# Mutating a nanobody against a helical site on PtmA

The target is PtmA from Campylobacterales, annotated as the glutaminase subunit of glucosamine-6-P synthase. The sequence used may represent a single domain.

Target sequence: MIKDKVVFIIGACGRIGSALSKACLEHNGKIIIADINEEKLSHLVLKLNNKERILSKKIDINDQKAIENCLKEAVLKFGKIDAFVNCAYPVSKDWGKIAYYEASYEQICESLNLHLASFIFVANTMVKFFKKQGFGNIINLSSIMGVYAPKFENYKGTSMQSSLEYSVIKAGINHLGVWLAKELFNTNIRVNSVAFGGIKDNQPQVFLDAYRRCCASKGMLDANDVCGTLIFLMSDYSKFITGQTIIVDDGWGL

Starting nanobody (VHH) sequence: QLQLVETGGGLVKPGGSLRLSCVVSGFTLSDYIMAWVRQAPGKELEWVSDILASTGEAYYADSVKGRFTISTDNAKNTLYLQMSSLKPEDTAVYYCARESDDDDGGYAYWGQGTQVTVSS

In silico complex, binder last:
Amino acid sequence: MIKDKVVFIIGACGRIGSALSKACLEHNGKIIIADINEEKLSHLVLKLNNKERILSKKIDINDQKAIENCLKEAVLKFGKIDAFVNCAYPVSKDWGKIAYYEASYEQICESLNLHLASFIFVANTMVKFFKKQGFGNIINLSSIMGVYAPKFENYKGTSMQSSLEYSVIKAGINHLGVWLAKELFNTNIRVNSVAFGGIKDNQPQVFLDAYRRCCASKGMLDANDVCGTLIFLMSDYSKFITGQTIIVDDGWGL
Amino acid sequence: QLQLVETGGGLVKPGGSLRLSCVVSGFTLSDYIMAWVRQAPGKELEWVSDILASTGEAYYADSVKGRFTISTDNAKNTLYLQMSSLKPEDTAVYYCARESDDDDGGYAYWGQGTQVTVSS
Repeated sequence: MIKDKVVFIIGACGRIGSALSKACLEHNGKIIIADINEEKLSHLVLKLNNKERILSKKIDINDQKAIENCLKEAVLKFGKIDAFVNCAYPVSKDWGKIAYYEASYEQICESLNLHLASFIFVANTMVKFFKKQGFGNIINLSSIMGVYAPKFENYKGTSMQSSLEYSVIKAGINHLGVWLAKELFNTNIRVNSVAFGGIKDNQPQVFLDAYRRCCASKGMLDANDVCGTLIFLMSDYSKFITGQTIIVDDGWGL
Repeated sequence: QLQLVETGGGLVKPGGSLRLSCVVSGFTLSDYIMAWVRQAPGKELEWVSDILASTGEAYYADSVKGRFTISTDNAKNTLYLQMSSLKPEDTAVYYCARESDDDDGGYAYWGQGTQVTVSS
């Protein structure tokens, strides 16, 4: 589906980013994988054991020069970049620890800057590159929390919360894709978001059971469950999909 | 049953060199990703380098790139770290580590460490 396509993945060491890196190679793609954590990045590259199809770079997503240099290296090694996937999940130190309605103005600004502003800033850099290349494809990882309200009753009996700021950020990322897709008409560049349901990560069983009762089948997803949609959006089979938010939630939102 | 034993640490002057060794037992070195990790006094653990022992493919932290070389002798089940152009900030306990058996687990098996001191 993506044979010899060159895919640039930021946040590659996260759950979805690492699963996607493996899936791209399994589908005969070539990858540029970037993360701020050099130890995790090195371990991932060695684990994938396919160095001829991998370029790895330690990158802070807010360092525009580092991204631009990485793009130059990628073109030297692979000749092009077909798709960019933003898997980054940058959060503040107090993420998830603030009671509803208790975040300070400064805490709200920090969350917006770390997560939403970084997605905008990286997208600007990638648009400039793709305009010069004459084609491109941008895919942003979003969340069903940017599309639907949380089902707050599912959090009862747990210490978990669904952050207001997260929902606003993810809705903003969805609309970033809409704005960019329209502005990029006639450029051969498309932009989409994928809004995923919850990814299994040691959540309490009471929460997992409540979540699954809202779903059509398995409930919470594994990271690998979302890779098929991402690969489809990288492929030529989705060439007329742009400006869309694709929901992968096992029917949770229905 | 799994053992990782580091040797080769010591006192060395700035600009000097040392070679650390890690002899492993209870597993076959060439099946795994192996690492060197260090801890300076009062600091957090710092990843230094890793290597896929089967292929020799290796990577380095920016702080040591160009000065340190990781290698293996798979026949002797031994991991090495050749350190050169040593600086006072390289002073640390150096640990040999093996990757976890879990896909997402990082490094789970550790040696006792060997002290490297870089001082005038």

Residues are numbered sequentially along each chain, without an antibody numbering scheme. The site centres on a target helix spanning Glu38 to Lys47, with acidic Glu38 and Glu39 at one end, polar Ser42 and His43 in the middle, and hydrophobic Val45 and Leu46 beside basic Lys47.

In the starting nanobody, Ile33 of CDR1 and Asp50, Leu52, Glu57 and Tyr59 of CDR2 surround target Leu46. Framework residues Trp47 and Asp62 meet the acidic end of the helix, while Glu99 and Tyr107 of CDR3 engage target His43.

All structures and outcomes are computed, with each effect judged from the modelled interface and none measured in the laboratory. Each trial mutates the baseline, meaning the best design so far, and is compared with it.

## Trial 1: p.Tyr59Arg/p.Tyr107His

The pair p.Tyr59Arg/p.Tyr107His is predicted to diminish binding, and the baseline stays. Binder Arg59 preserves the tyrosine's contacts with target Ser42, Val45 and Leu46 and adds a hydrogen bond to target Ser56. Binder residue 107 leaves target His43 to hydrogen-bond with target Glu39, and binder Asp62 loses its salt bridge to target Lys58. The new polar contacts apparently fail to repay these losses.

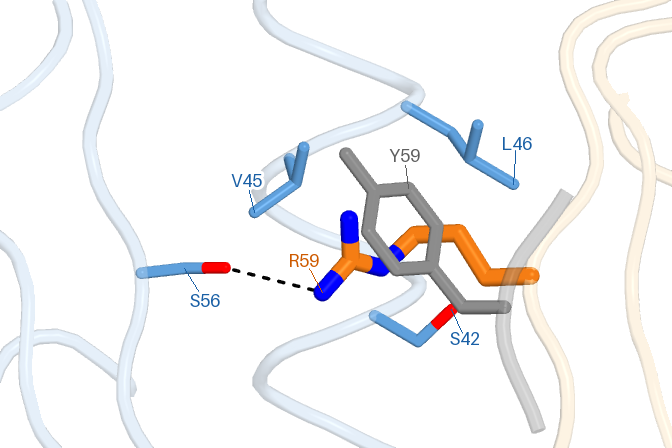
Close-up of p.Tyr59Arg, with the old side chain in gray, the new one in orange, and target Ser42, Val45, Leu46 and Ser56 in blue. Dashes in these pictures mark polar contacts in a single prediction; some don't hold up in repeat predictions, and the text doesn't count them.

## Trial 2: p.Glu57Leu/p.Ala108Gly

With p.Glu57Leu/p.Ala108Gly, predicted affinity falls sharply, and both mutations are dropped. In the baseline, binder Glu57 lies against target Leu46 and Lys51, whereas CDR3 Ala108 has no stable contact. The variant cannot be placed reliably on the target. Leucine removes a negative charge near a lysine and glycine may loosen CDR3, so either could be responsible.

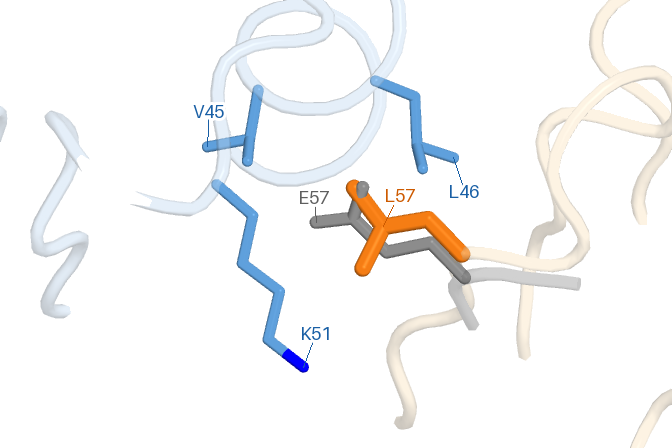
The p.Glu57Leu mutation beside target Val45, Leu46 and Lys51.

## Trial 3: p.Asp50Asn/p.Tyr59Arg

Predicted affinity is essentially unchanged by p.Asp50Asn/p.Tyr59Arg, so the baseline stands. Binder Asn50 touches target Ser42 and Leu46 but lacks the aspartate's hydrogen bond to the serine. Binder Arg59 now hydrogen-bonds to target Ser42 and Ser56 while keeping the tyrosine's packing, which may compensate.

The salt bridge from binder Asp62 is again lost. Neither that loss nor Arg59 is therefore necessarily costly, which casts suspicion on p.Tyr107His in trial 1 without isolating it.

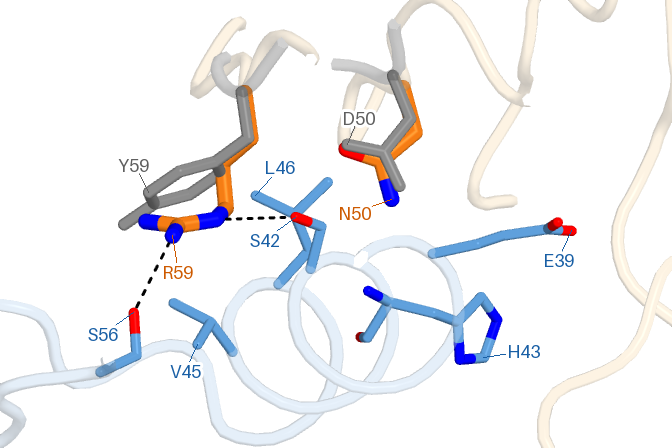
The p.Asp50Asn/p.Tyr59Arg pair with target Glu39, Ser42, His43, Val45, Leu46 and Ser56.

## Trial 4: p.Ile33Leu/p.Tyr59Asn

For p.Ile33Leu/p.Tyr59Asn, predicted affinity is far lower, and the pair is discarded. Binder Ile33 normally rests against target His43, Leu46 and Lys47, and binder Tyr59 covers the adjoining hydrophobic patch. No dependable complex emerges for the variant. Leucine's different branching may fit poorly, and asparagine is probably too short and polar to replace the ring.

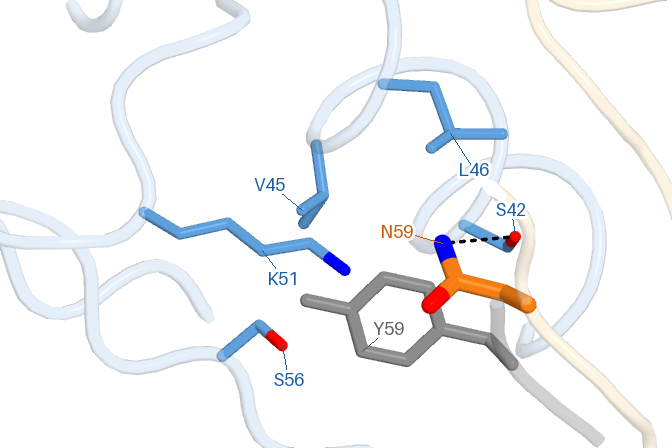
The p.Tyr59Asn mutation with target Ser42, Val45, Leu46, Lys51 and Ser56.

## Trial 5: p.Ile33Glu/p.Tyr59Phe

Introducing p.Ile33Glu/p.Tyr59Phe is predicted to diminish binding greatly, leaving the baseline in place. The variant's contacts are uncertain. Phenylalanine removes only a hydroxyl, whereas glutamate puts a charge where binder Ile33 meets target Leu46. Burying that charge seems the likelier penalty, although a role for the hydroxyl cannot be excluded.

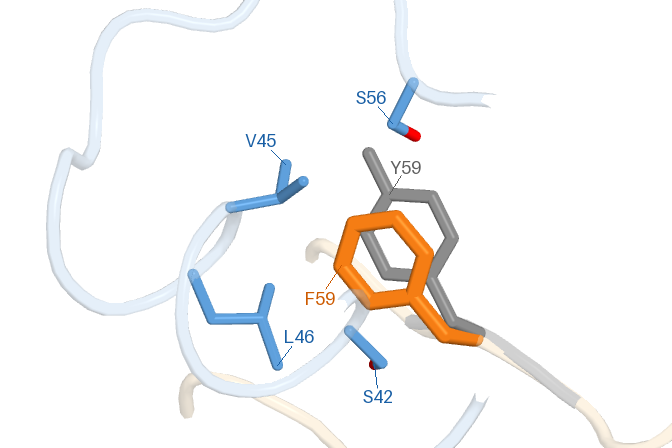
The p.Tyr59Phe mutation, overlaid on the baseline pose, with target Ser42, Val45, Leu46 and Ser56.

## Trial 6: p.Thr55Ile/p.Tyr59Ala

Under p.Thr55Ile/p.Tyr59Ala, predicted affinity falls steeply, and neither mutation is kept. CDR2 Thr55 only grazes target Asn49 in the baseline, while binder Tyr59 spans target Ser42, Val45 and Leu46. Alanine would leave much of that surface uncovered, but without a trustworthy variant structure this remains an inference.

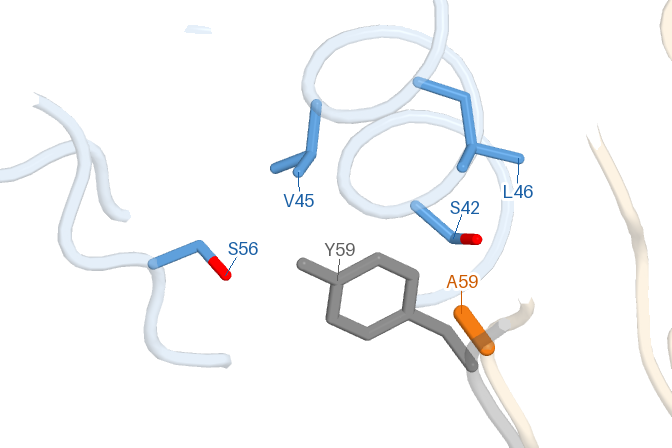
The p.Tyr59Ala mutation facing target Ser42, Val45, Leu46 and Ser56.

## Trial 7: p.Asp103Glu

The single mutation p.Asp103Glu leaves predicted affinity about level and is not adopted. CDR3 Asp103 makes marginal contact with target Lys47, and glutamate forms a backbone hydrogen bond with it. The charge is conserved, and the added bond may do little more than replace one with water.

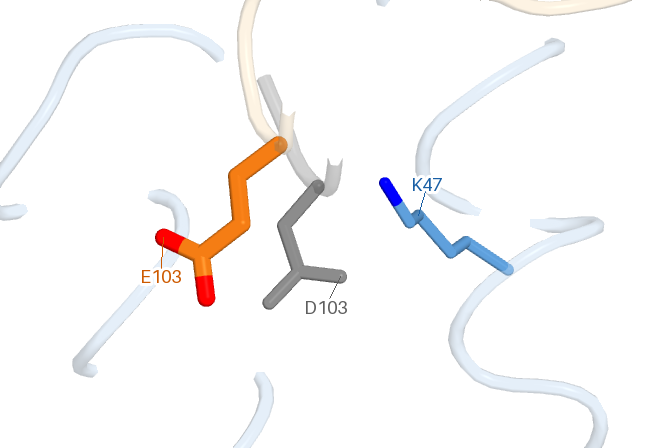
The p.Asp103Glu mutation near target Lys47.

## Trial 8: p.Asp50Ser/p.Leu52Val

After p.Asp50Ser/p.Leu52Val, predicted affinity is much lower, and the baseline is retained. Binder Asp50 ordinarily hydrogen-bonds to target Ser42, binder Leu52 touches target Asn49, and both flank target Leu46. The variant's position is unresolved, but shortening both side chains plausibly leaves a gap around that leucine.

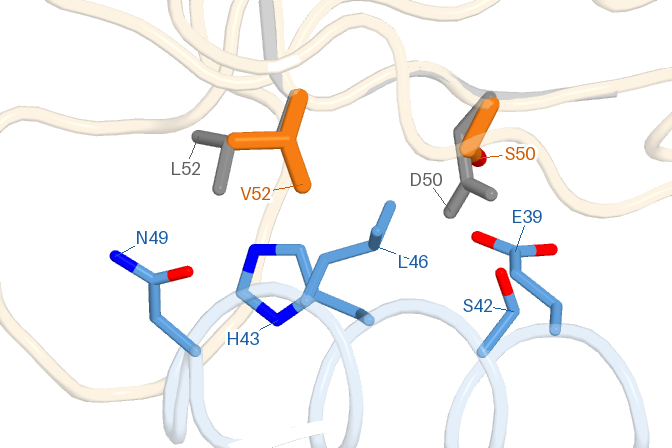
The p.Asp50Ser/p.Leu52Val pair, overlaid on the baseline pose, with target Glu39, Ser42, His43, Leu46 and Asn49.

## Trial 9: p.Glu99Asp/p.Asp104Tyr

The pair p.Glu99Asp/p.Asp104Tyr is predicted to boost binding and becomes the baseline. In CDR3, the shorter Asp99 keeps the salt bridge to target Lys47, while the hydrogen bond to target His43 gives way to simple packing. Binder Tyr104 reaches target Ser18, where aspartate had no lasting partner. Extending the interface while preserving the charge pair may explain the gain, though the two contributions cannot be separated.

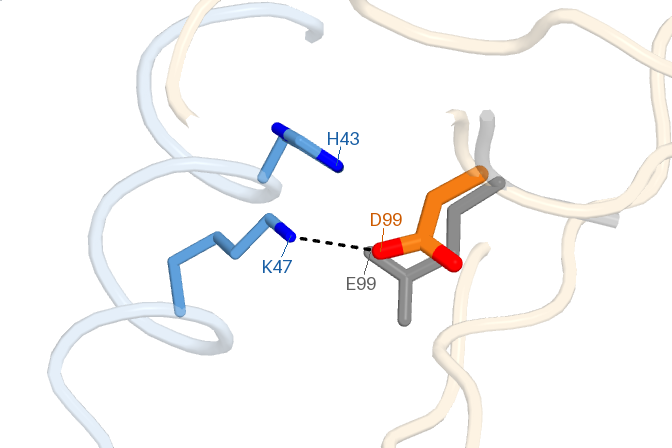
The p.Glu99Asp mutation with target His43 and Lys47.

## Trial 10: p.Tyr59Val/p.Tyr104Arg

With p.Tyr59Val/p.Tyr104Arg, predicted affinity falls far below the new baseline, which is kept. The binder loses one ring from the central helix and another from target Ser18, and no convincing arrangement is found. Valine may lack the necessary reach, and arginine might be repelled by nearby target Arg15.

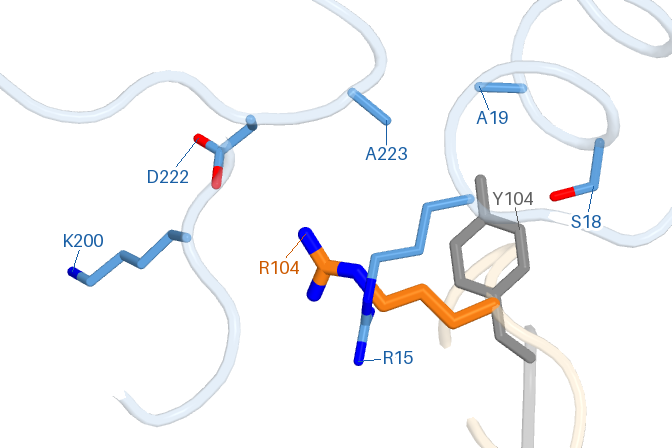
The p.Tyr104Arg mutation with target Arg15, Ser18, Ala19, Lys200, Asp222 and Ala223.

## Trial 11: p.Ile51Leu/p.Asp99Trp

Combining p.Ile51Leu/p.Asp99Trp is predicted to diminish binding severely, so neither is carried forward. CDR2 Ile51 only brushes target Leu46, but binder Asp99 touches target His43 and pairs with target Lys47. Tryptophan cannot form that salt bridge and may crowd the helix, although the variant is modelled too uncertainly to confirm this.

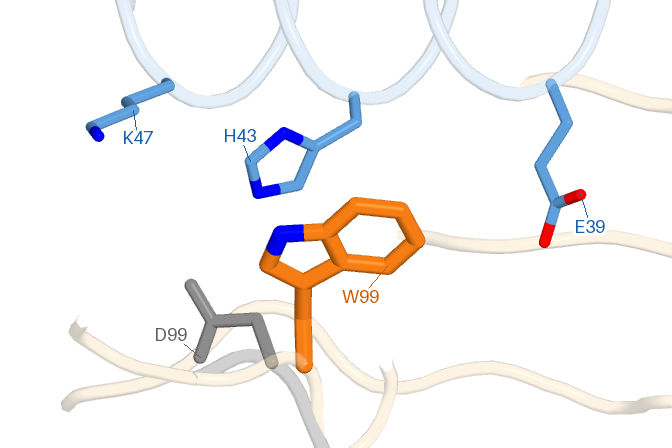
The p.Asp99Trp mutation beside target Glu39, His43 and Lys47.

## Trial 12: p.Leu29Ile/p.Gly106Leu

With p.Leu29Ile/p.Gly106Leu, predicted affinity rises, and both mutations join the baseline. CDR1 residue 29 has no persistent target contact in either form. CDR3 Gly106 scarcely reaches target His43, whereas leucine lies across target Glu39, Lys40 and His43. Binder Tyr104 also gains contact with target Arg15. Leucine probably fills space against the nonpolar portions of the helix side chains, but an indirect contribution from binder Ile29 remains possible.

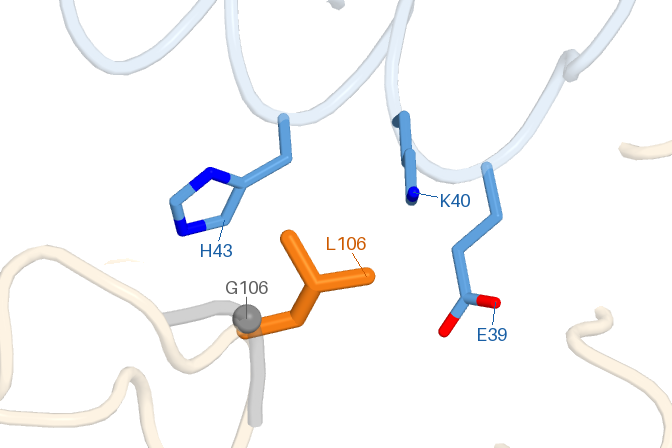
The p.Gly106Leu mutation with target Glu39, Lys40 and His43.

## Trial 13: p.Ile33Ala/p.Ile51Phe

For p.Ile33Ala/p.Ile51Phe, predicted affinity is far lower, and the baseline holds. The variant's contacts cannot be assigned. Alanine removes most of the side chain that meets target His43, Leu46 and Lys47, while a bulky phenylalanine at binder position 51, previously only skimming the target, could distort CDR2.

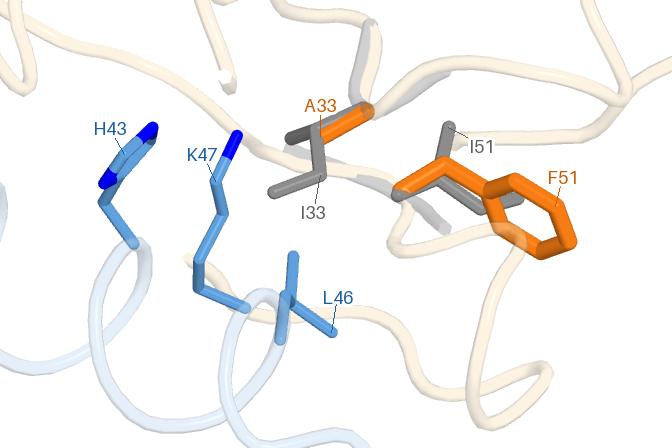
The p.Ile33Ala/p.Ile51Phe pair, overlaid on the baseline pose, with target His43, Leu46 and Lys47.

## Trial 14: p.Gly105Val

The single mutation p.Gly105Val is predicted to boost binding and is adopted. CDR3 Gly105 lightly touches target His43, valine has no consistent target contact, and binder Asp99 loses its packing against that histidine. The contacts thus do not explain the gain. Valine might restrict the loop's flexibility, but this is conjecture.

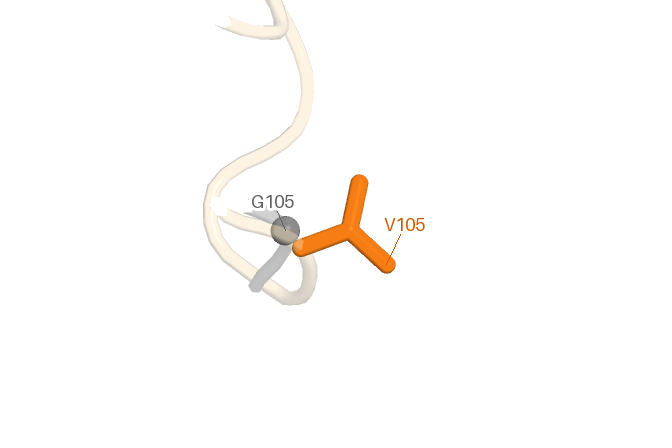
The p.Gly105Val mutation, with no target residue close enough to be drawn.

## The resulting design: p.Leu29Ile/p.Glu99Asp/p.Asp104Tyr/p.Gly105Val/p.Gly106Leu

The best design combines the mutations of trials 9, 12 and 14. Its predicted affinity is far higher than that of the starting nanobody, and its interface is modelled with confidence.

Final sequence: QLQLVETGGGLVKPGGSLRLSCVVSGFTISDYIMAWVRQAPGKELEWVSDILASTGEAYYADSVKGRFTISTDNAKNTLYLQMSSLKPEDTAVYYCARDSDDDYVLYAYWGQGTQVTVSS

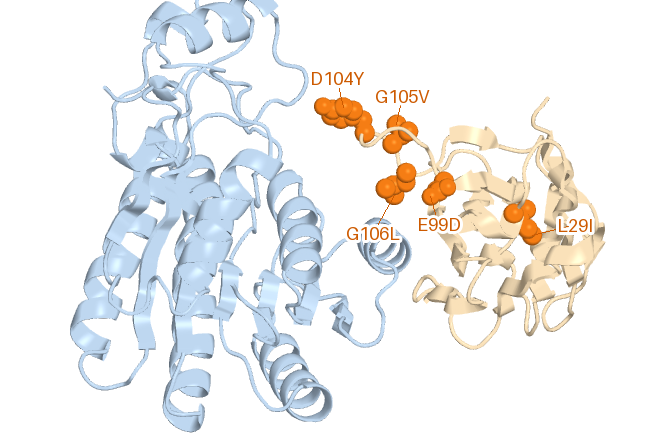
The whole final complex, with the target in pale blue, the binder in pale orange and the side chains that differ from the start as orange spheres.

The predictions favor preserving the binder's cluster around target Leu46: hydrophobic Ile33 and Leu52, Asp50 bonded to target Ser42, Glu57 beside target Lys51, and Tyr59. Position 59 appears to suit a long side chain with a polar tip, since arginine is tolerated in one pairing, whereas every variant carrying asparagine, phenylalanine, alanine or valine there fares much worse. Framework Trp47 and Asp62 keep their contacts but are untested by mutation.

In CDR3, the predictions favor an acidic residue at 99 to pair with target Lys47, tyrosine at 104 against target Arg15, valine over glycine at 105, leucine at 106 along the helix, and Tyr107 against target His43. They argue against shrinking the side chains around target Leu46, placing a charge at binder position 33, or exchanging the acids at binder positions 57 and 99 for hydrophobic residues. Among these preferences, only the one for valine at 105 is tested in isolation; the rest are inferred from paired mutations.